The target was an Immunity protein 35 domain-containing protein from Thermomonosporaceae.

Target sequence: MITREQVVERSRAMFDNAPSARGRRFDVGVHEFDLGFVVWPVEPPPADWSRPPSTIGGSVLVIDRQTGRSSVWPRLAAPQVAELYRRSLSS

Starting minibinder sequence: MSLRERLAAVFDRFVEAAEREPGVSDEFRRRAREAREAARRVARRDPRSRELLRRIIAALEEFDAEPPPELGPIKALIELAQYLAHQLLAQ

This is the structural model for those sequences.
């Protein structure tokens, strides 16, 4: 089973190493629930408002506690994403 | 869709998310609804729109400072709203 600490380490590495990061370093937002973890990148605050936010069209990930596998989900409130993930396992 | 309409639409999504999550305080919900109403007035081209936009920005700065944890993944909506409000003030 994957731990919260392993999830944060993996997610930070993935966000920082993505080509779209362009050398930026991200924090990791985490919401833990019984089946796993909802994770998303946290950007530093913008310097000004001359450009739209870079993460607005992004997604969040769910990392399954049992398998450690990640999946891509819409950027919604964290409990909503967790509920969608739960329902996807029943289909 | 105009910038004014986009700002109101972003607030509609933000308020819906805040209302849906039981962990979000009633005070936060109330402030979010007030900001949404101001954004809707801006969308309707209220004569006091510049003053309303400044109040909207002040509210967004407060939301950005202490977001409810459940809403972490959608903090990007707060940032998008700030971008749109500042663009409208610049017109």
């Amino acid at each position: 089973m994957i731990t919260r600490e392993q999830v944060v380490e993996r997610s930070r590495a993935m966000f920082d190493n993505a080509p779209s990061a362009r050398g930026r370093r991200f924090d990791v937002g985490v919401h833990e629930f019984d089946l796993g973890f909802v994770v998303w990148p946290v950007e530093p605050p913008p310097a000004d408002w001359s450009r739209p936010p870079s993460t607005i069209g992004g997604s969040v990930l769910v990392i399954d506690r049992q398998t450690g596998r990640s999946s891509v989900w819409p950027r919604l409130a964290a409990p909503q994403v967790a509920e969608l993930y739960r329902r996807s396992l029943s289909s | 869709m105009s910038l004014r309409e986009r700002l109101a639409a972003v607030f509609d999504r933000f308020v819906e998310a805040a209302e849906r999550e039981p962990g979000v305080s009633d005070e936060f919900r109330r402030r979010a609804r007030e900001a949404r109403e101001a954004a809707r007035r801006v969308a309707r081209r209220d004569p006091r729109s510049r003053e309303l936009l400044r109040r909207i920005i002040a509210a967004l700065e407060e939301f950005d400072a202490e977001p409810p944890p459940e809403l972490g993944p959608i903090k990007a909506l707060i940032e998008l709203a700030q971008y749109l409000a500042h663009q409208l003030l610049a017109q």

All structures and binding effects described here were computed, not measured.

## Mutant 1: Arg20Glu and Tyr83Gln

The first mutant changed two binder helices. Arg20, in helix 1, had rested against the target's Gln80, while Tyr83, in helix 4, had lain against a target loop at Trp49, Arg51, Pro52 and Pro53.

The calculation strongly disfavored the pair relative to the starting design and gave no reliable bound pose. Aromatic rings stack well on prolines, so losing the tyrosine was a plausible cause, but its effect could not be separated from the charge reversal at position 20.

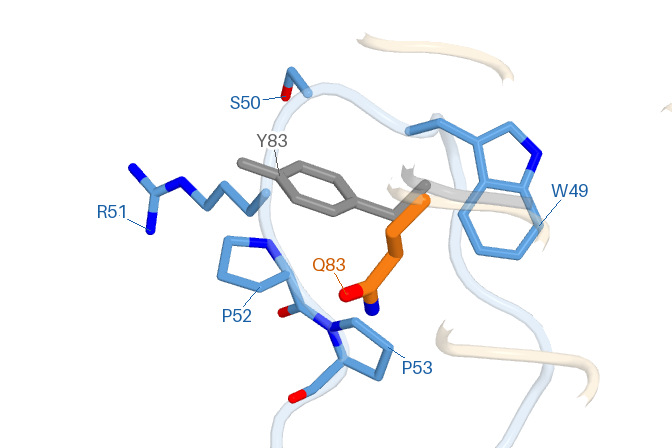
Tyr83Gln laid onto the earlier design's pose, with the old side chain in gray, the new one in orange, and target residues Trp49 to Pro53 in blue. In every panel, a dashed line is a polar contact in that particular model; some don't hold up in repeat predictions, and the text doesn't count them.

## Mutant 2: Glu21Tyr

Glu21 sat in a binder loop, touching the target's Ala77 and Pro79. Swapping it for tyrosine was heavily disfavored, and the binder could no longer be placed with confidence. A rigid ring may have been harder to accommodate than the flexible glutamate.

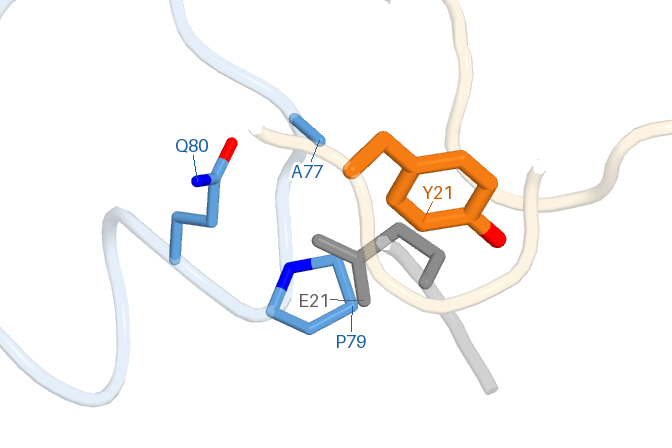
Glu21Tyr beside target residues Ala77, Pro79 and Gln80.

## Mutant 3: Gln87Thr

In helix 4 of the binder, threonine replaced a glutamine that had hydrogen-bonded to the backbone of the target's Trp49. This mutation was disfavored by a wide margin, leaving the pose uncertain. Threonine can also donate a hydrogen bond, but it is shorter and perhaps could not span the gap.

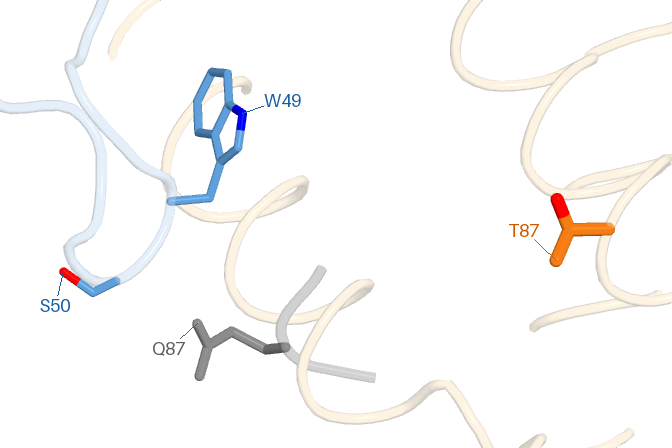
Gln87Thr laid onto the earlier pose, with target residues Trp49 and Ser50.

## Mutant 4: Leu80Met and Gln82Val

Both mutations fell in helix 4, where the binder's Leu80 had packed against the target's Pro53 and Ile56, and its Gln82 against the target's Trp49.

Together they were strongly disfavored, and no trustworthy complex emerged. Valine is short and less suited to helices, while methionine is more flexible than leucine. Either change might have loosened the packing.

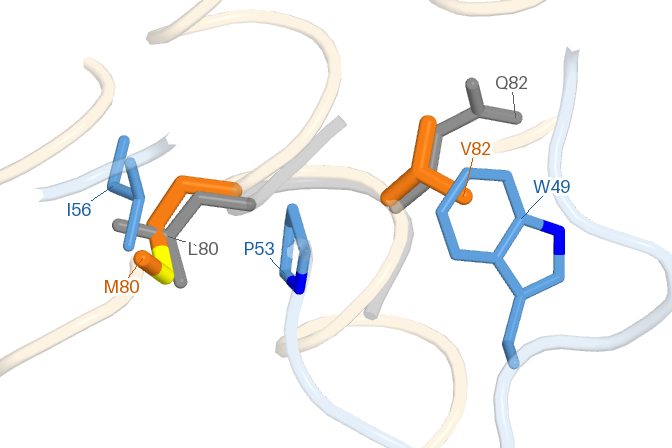
Leu80Met and Gln82Val laid onto the earlier pose, with target residues Trp49, Pro53 and Ile56.

## Mutant 5: Arg20His

The binder's Arg20, which had leaned on the target's Gln80, was now changed alone, to histidine. The calculation had no real preference, so the starting design remained the best design so far. His20 only grazed Gln80, suggesting that close packing there contributed little.

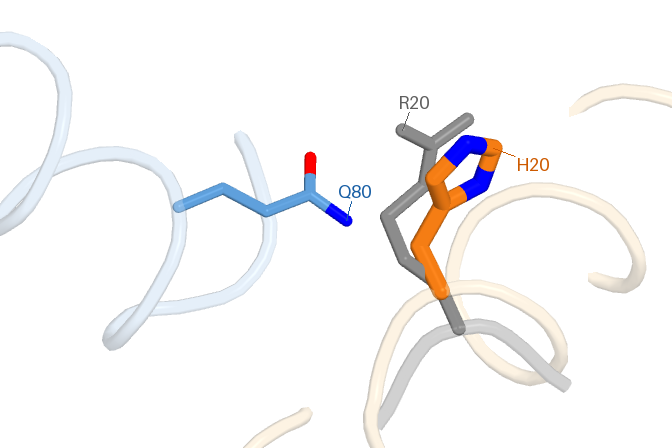
Arg20His next to the target's Gln80.

## Mutant 6: Glu79Arg

Glu79, in the binder's helix 4, had touched the target's Trp49 and Pro53. Arginine lengthened the side chain and reversed its charge.

In the starting design, this mutation was sharply disfavored. With no dependable pose for the mutant, the contacts offered no explanation.

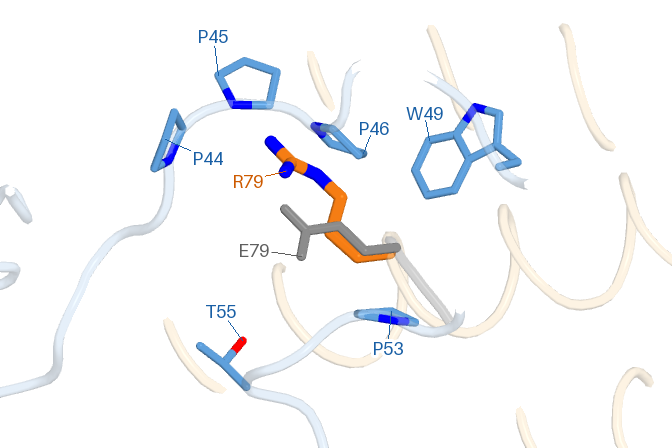
Glu79Arg laid onto the earlier pose, with target residues including Pro46, Trp49 and Pro53.

## Mutant 7: Asp64Asn and Ala76Asp

This mutant removed a negative charge from the binder's helix 3 and added one to helix 4. Asp64 had made no lasting contact with the target, and Ala76 had only brushed the target's Thr55, Ile56 and Arg75.

The calculation favored the pair, and both mutations were carried forward in the new best design so far. Asp76 packed against the target's Ile56 and Arg75 and formed a salt bridge with the arginine, while Asn64 still had no steady partner. The charge pairing was the likelier source of the gain, although neither mutation was tested alone.

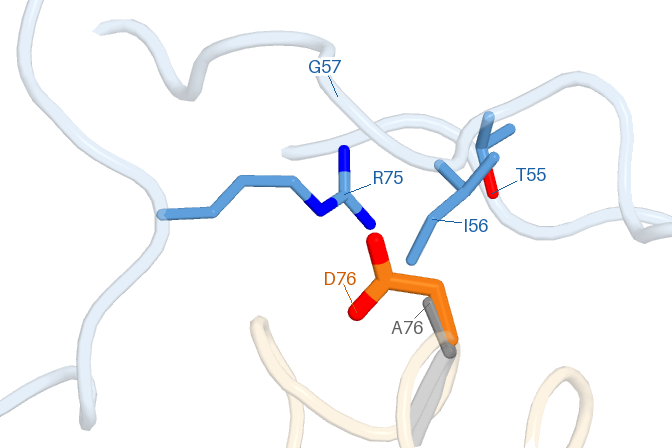
Ala76Asp among target residues Thr55, Ile56, Gly57 and Arg75.

## Mutant 8: His86Trp

The binder's His86, in helix 4, had rested on the target's Trp49. Enlarging it to tryptophan was strongly disfavored compared with the best design so far, and the predicted pose became unreliable. The double ring may have been too bulky to sit where histidine had.

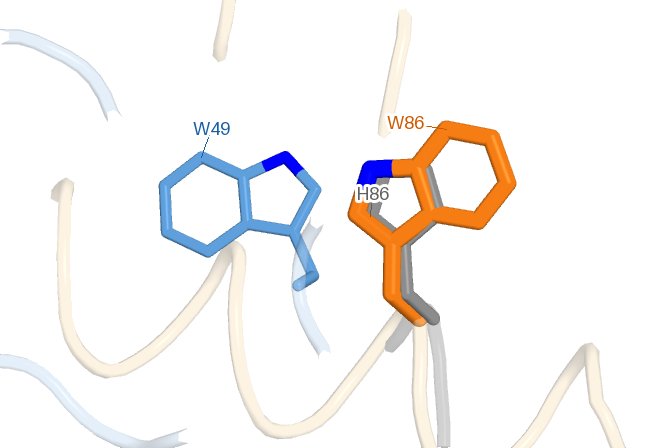
His86Trp laid onto the earlier pose, beside the target's Trp49.

## Mutant 9: Gly72Ile

Gly72, early in the binder's helix 4, had met the target through a hydrogen bond from its backbone to Trp40. Isoleucine gave the position a branched, hydrophobic side chain.

This mutant was favored and became the best design so far. In place of the hydrogen bond, Ile72 packed against the target's Trp40, Arg75 and Ala78, probably covering nonpolar surface that glycine could not.

Other contacts shifted too. The binder's Glu70 gained packing with the target's His31 and Ala78 and lost it with Pro79, and the binder's Pro73 picked up the target's Leu76. The binder's Glu21 let go of the target's Ala77 and Pro79. Some of the benefit may have come from this resettling.

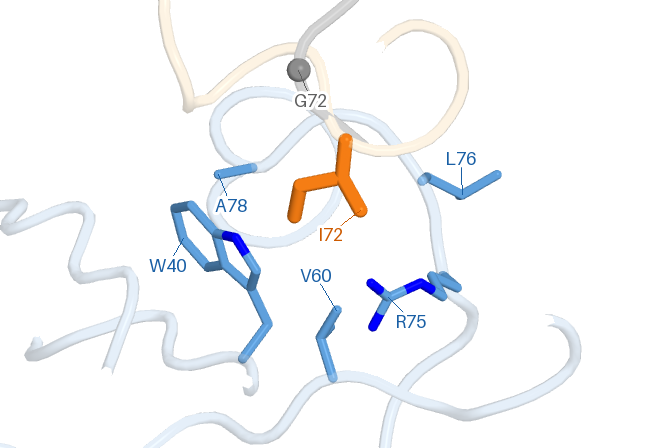
Gly72Ile with the old binder laid onto the new pose, near target residues Trp40, Val60, Arg75, Leu76 and Ala78.

## Mutant 10: Glu79Arg

Arginine was tried again at position 79, now in a binder carrying Asn64, Ile72 and Asp76. Here Glu79 had made only glancing contact with the target's Trp49, Pro53 and Thr55.

This time the calculation favored the mutation, and it joined the best design so far. Arg79 hydrogen-bonded to the backbone of the target's Glu43 and lay against Glu43, Trp49 and Pro53. The binder's Leu80 also regained contact with the target's Pro53.

The same mutation had been sharply disfavored in mutant 6, so its value depended on the rest of the binder. The intervening mutations may have seated helix 4 so that the longer side chain could reach along the target loop.

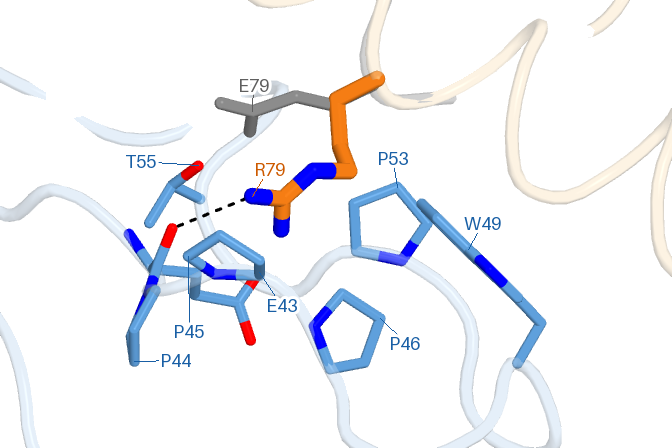
Glu79Arg with target residues including Glu43, Trp49, Pro53 and Thr55.

## Mutant 11: Ile72Tyr and Leu80Val

One binder side chain in helix 4 grew and another shrank. Ile72 had nestled against the target's Trp40, Arg75 and Ala78, and Leu80 against the target's Pro53 and Ile56.

The combination was heavily disfavored and yielded no convincing pose. Tyrosine might have crowded its site, or valine might have fallen short of leucine's partners, but the two effects could not be told apart.

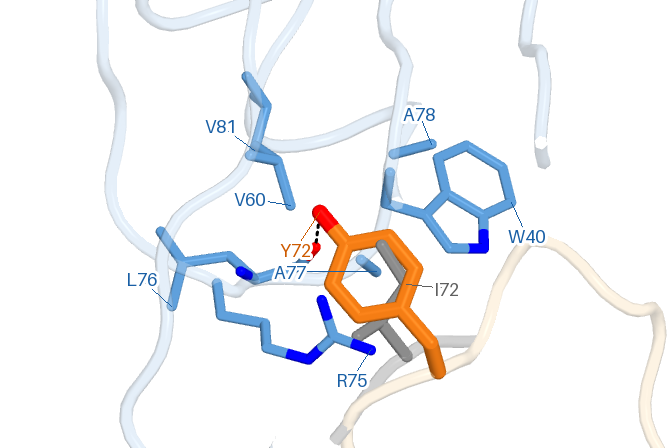
Ile72Tyr with target residues including Trp40, Val60, Arg75 and Ala78.

## Mutant 12: Glu70Asp and Ile72Met

The binder's loop residue Glu70 had touched the target's His31 and Ala78 and shared a backbone-to-backbone hydrogen bond with Ala78. It was shortened to aspartate, while Ile72, which sat against the target's Trp40, Arg75 and Ala78, became methionine.

The calculation strongly disfavored this mutant, even though plenty of contacts remained. Asp70 kept the backbone bond, hydrogen-bonded to the target's His31, and packed against its Trp40 and Pro79. Met72 retained isoleucine's partners and added the target's Val60.

Farther along, the binder's Arg79 lost contact with the target's Trp49, possibly a sign that the helix had shifted. The contacts did not clearly account for so large a drop.

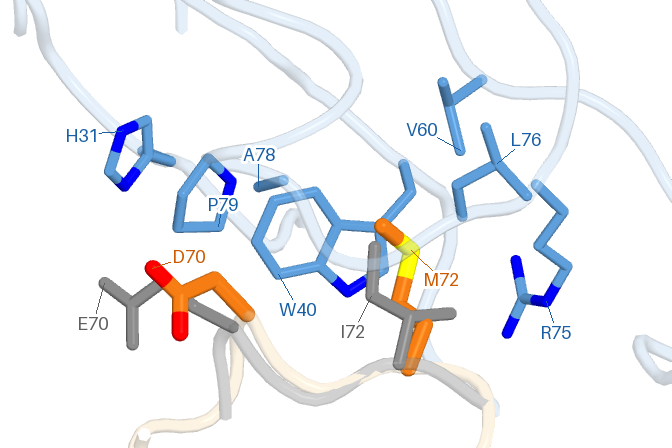
Glu70Asp and Ile72Met with target residues including His31, Trp40, Val60 and Ala78.

## Mutant 13: Tyr83Val

Valine replaced the binder's Tyr83, which had spread across the target's Trp49, Arg51, Pro52 and Pro53. This single mutation was disfavored by a large margin, and the binder's placement became uncertain. A small, branched side chain probably could not cover the loop as a broad ring did, an interpretation that also fit mutant 1.

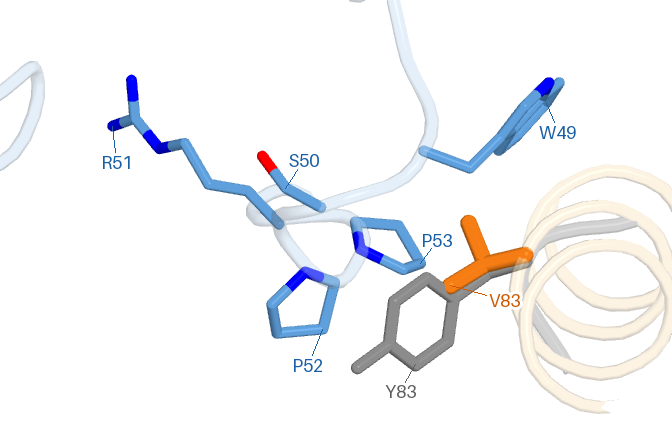
Tyr83Val laid onto the earlier pose, with target residues Trp49 to Pro53.

## Mutant 14: Asp26Pro and Tyr83Trp

Here the binder's Tyr83, lying on that same target loop, became tryptophan. Asp26, in binder helix 2 and without a stable target contact, became proline.

The pair was neither favored nor disfavored, and was not kept. Trp83 preserved tyrosine's packing and added hydrogen bonds to the backbone of the target's Trp49 and Arg51, while Pro26 stayed out of the interface. A larger ring seemed acceptable, but the extra bonds brought no net predicted gain, at least alongside Pro26.

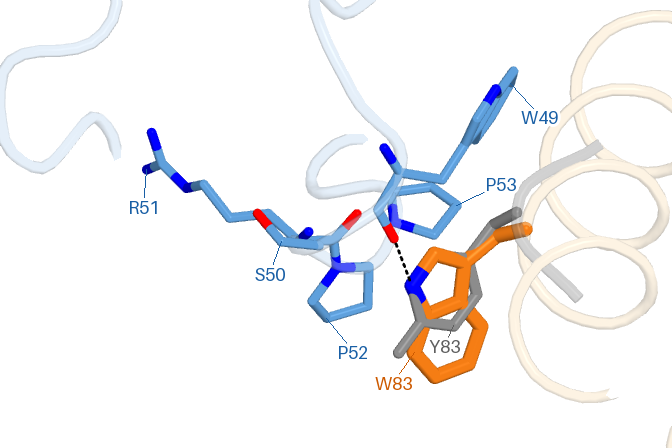
Tyr83Trp against target residues Trp49 to Pro53.

## Mutant 15: Arg79Lys and Tyr83Phe

These binder mutations preserved the positive charge at 79 and the ring at 83. Arg79 had bonded to the backbone of the target's Glu43 and touched Glu43, Trp49 and Pro53. Tyr83 had covered the target's Trp49, Arg51, Pro52 and Pro53.

The calculation disfavored the pair. Phe83 held all of tyrosine's partners, and Lys79 kept the hydrogen bond but packed only against the target's Pro53. The binder's Leu80 also slipped off that proline. Thinner packing around the lysine was a likely cause, though the missing tyrosine hydroxyl could have mattered too.

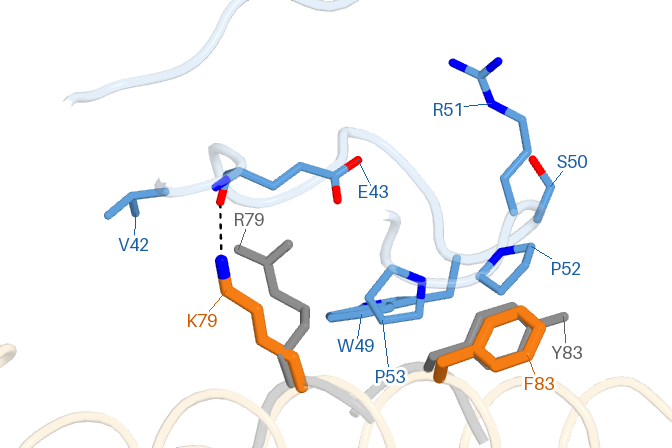
Arg79Lys and Tyr83Phe with target residues including Glu43, Trp49, Arg51 and Pro53.

## Mutant 16: Arg79Phe

An uncharged ring took the place of the binder's Arg79, which had reached the target's Glu43 backbone while lying along Trp49 and Pro53.

The calculation was essentially indifferent, so arginine stayed. Phe79 lacked the hydrogen bond but packed against the target's Glu43, Pro46, Trp49 and Pro53. Taken with the lysine mutant, this suggested that broad contact with the loop mattered more than positive charge.

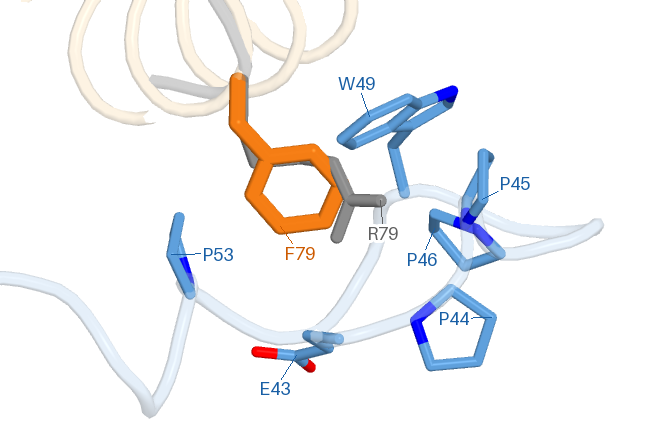
Arg79Phe with target residues including Glu43, Pro46, Trp49 and Pro53.

## Mutant 17: Pro73Arg

Pro73, near the start of the binder's helix 4, had been tucked against the target's Leu76 and Ala77. Arginine in its place was strongly disfavored.

Arg73 found no steady contact, although the binder's Ile72 gained one with the target's Leu76. Proline's compact ring probably suited this nonpolar patch, and its rigidity may also have helped shape the first turn of the helix.

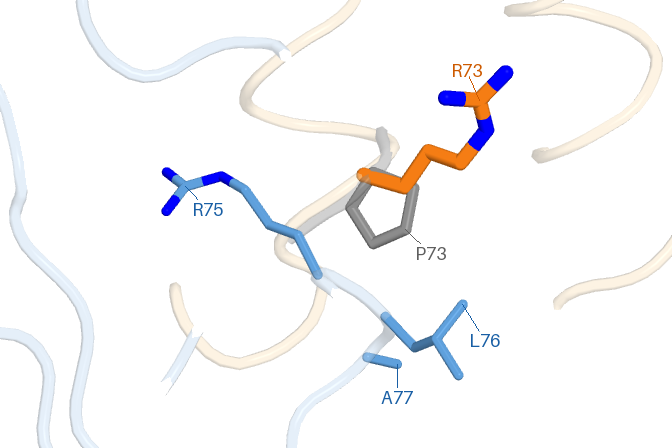
Pro73Arg beside target residues Arg75, Leu76 and Ala77.

## Mutant 18: Ala85Ser

The binder's Ala85 lay in helix 4 but had no consistent contact with the target. Changing it to serine made little difference to the calculation, and alanine was retained. Ser85 did not engage the target either, which probably explained why the added hydroxyl went unrewarded.

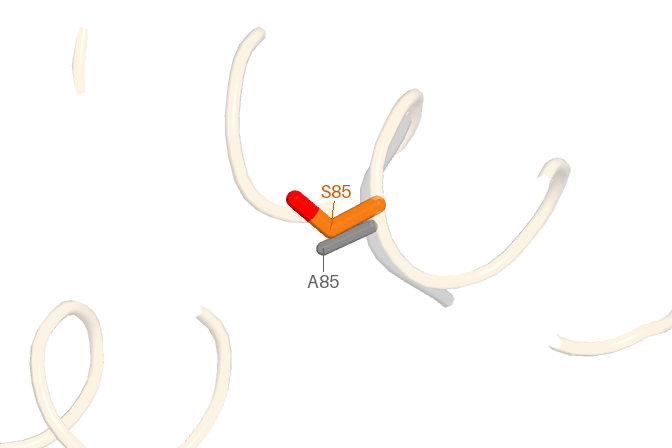
Ala85Ser, with no target residue close enough to be drawn.

## What the predictions favored

The best design overall was mutant 10, carrying Asp64Asn, Gly72Ile, Ala76Asp and Glu79Arg. The calculation strongly favored it over the starting design, and its interface was predicted with confidence.

Final sequence: MSLRERLAAVFDRFVEAAEREPGVSDEFRRRAREAREAARRVARRDPRSRELLRRIIAALEEFNAEPPPELIPIKDLIRLAQYLAHQLLAQ

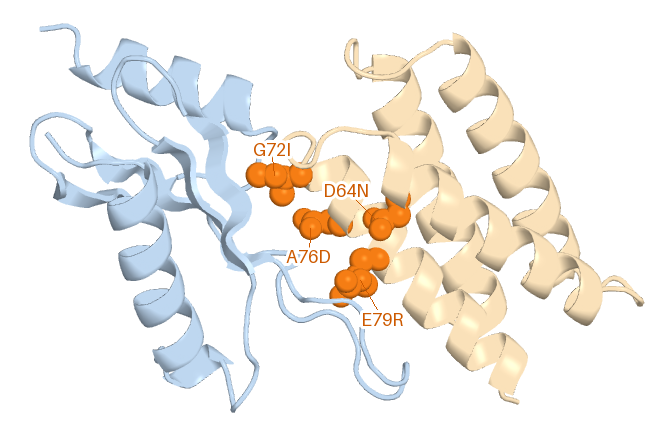
The final complex, with the target in pale blue, the binder in pale orange, and side chains that differ from the start as orange spheres.

The predicted interface was carried by the binder's helix 4 and the loop before it. At one end, the predictions favored compact nonpolar side chains: Ile72 against the target's Trp40, Arg75 and Ala78, and Pro73 against its Leu76 and Ala77. Beside them, the binder's Glu70 paired its backbone with the target's Ala78. An acidic residue at binder position 76 appeared to suit the target's Arg75, though it was only introduced together with Asn64.

Along the rest of the helix, the predictions favored covering the target loop around Trp49 and Pro53. Binder position 79 did best with a large side chain, arginine or phenylalanine, once Asn64, Ile72 and Asp76 were present. Position 83 appeared to need an aromatic ring, such as tyrosine or tryptophan. The binder's Leu80 supplied hydrophobic packing on the target's Pro53 and Ile56, while its Gln82 and His86 lay against the target's Trp49, with the histidine adding a hydrogen bond.

The predictions argued against valine at binder position 83, arginine at 73 and tryptophan at 86, and, in the starting design, against tyrosine at 21 and threonine at 87. Every double mutant that replaced Ile72 or Leu80 was also strongly disfavored, so even chemically similar swaps at those positions called for caution.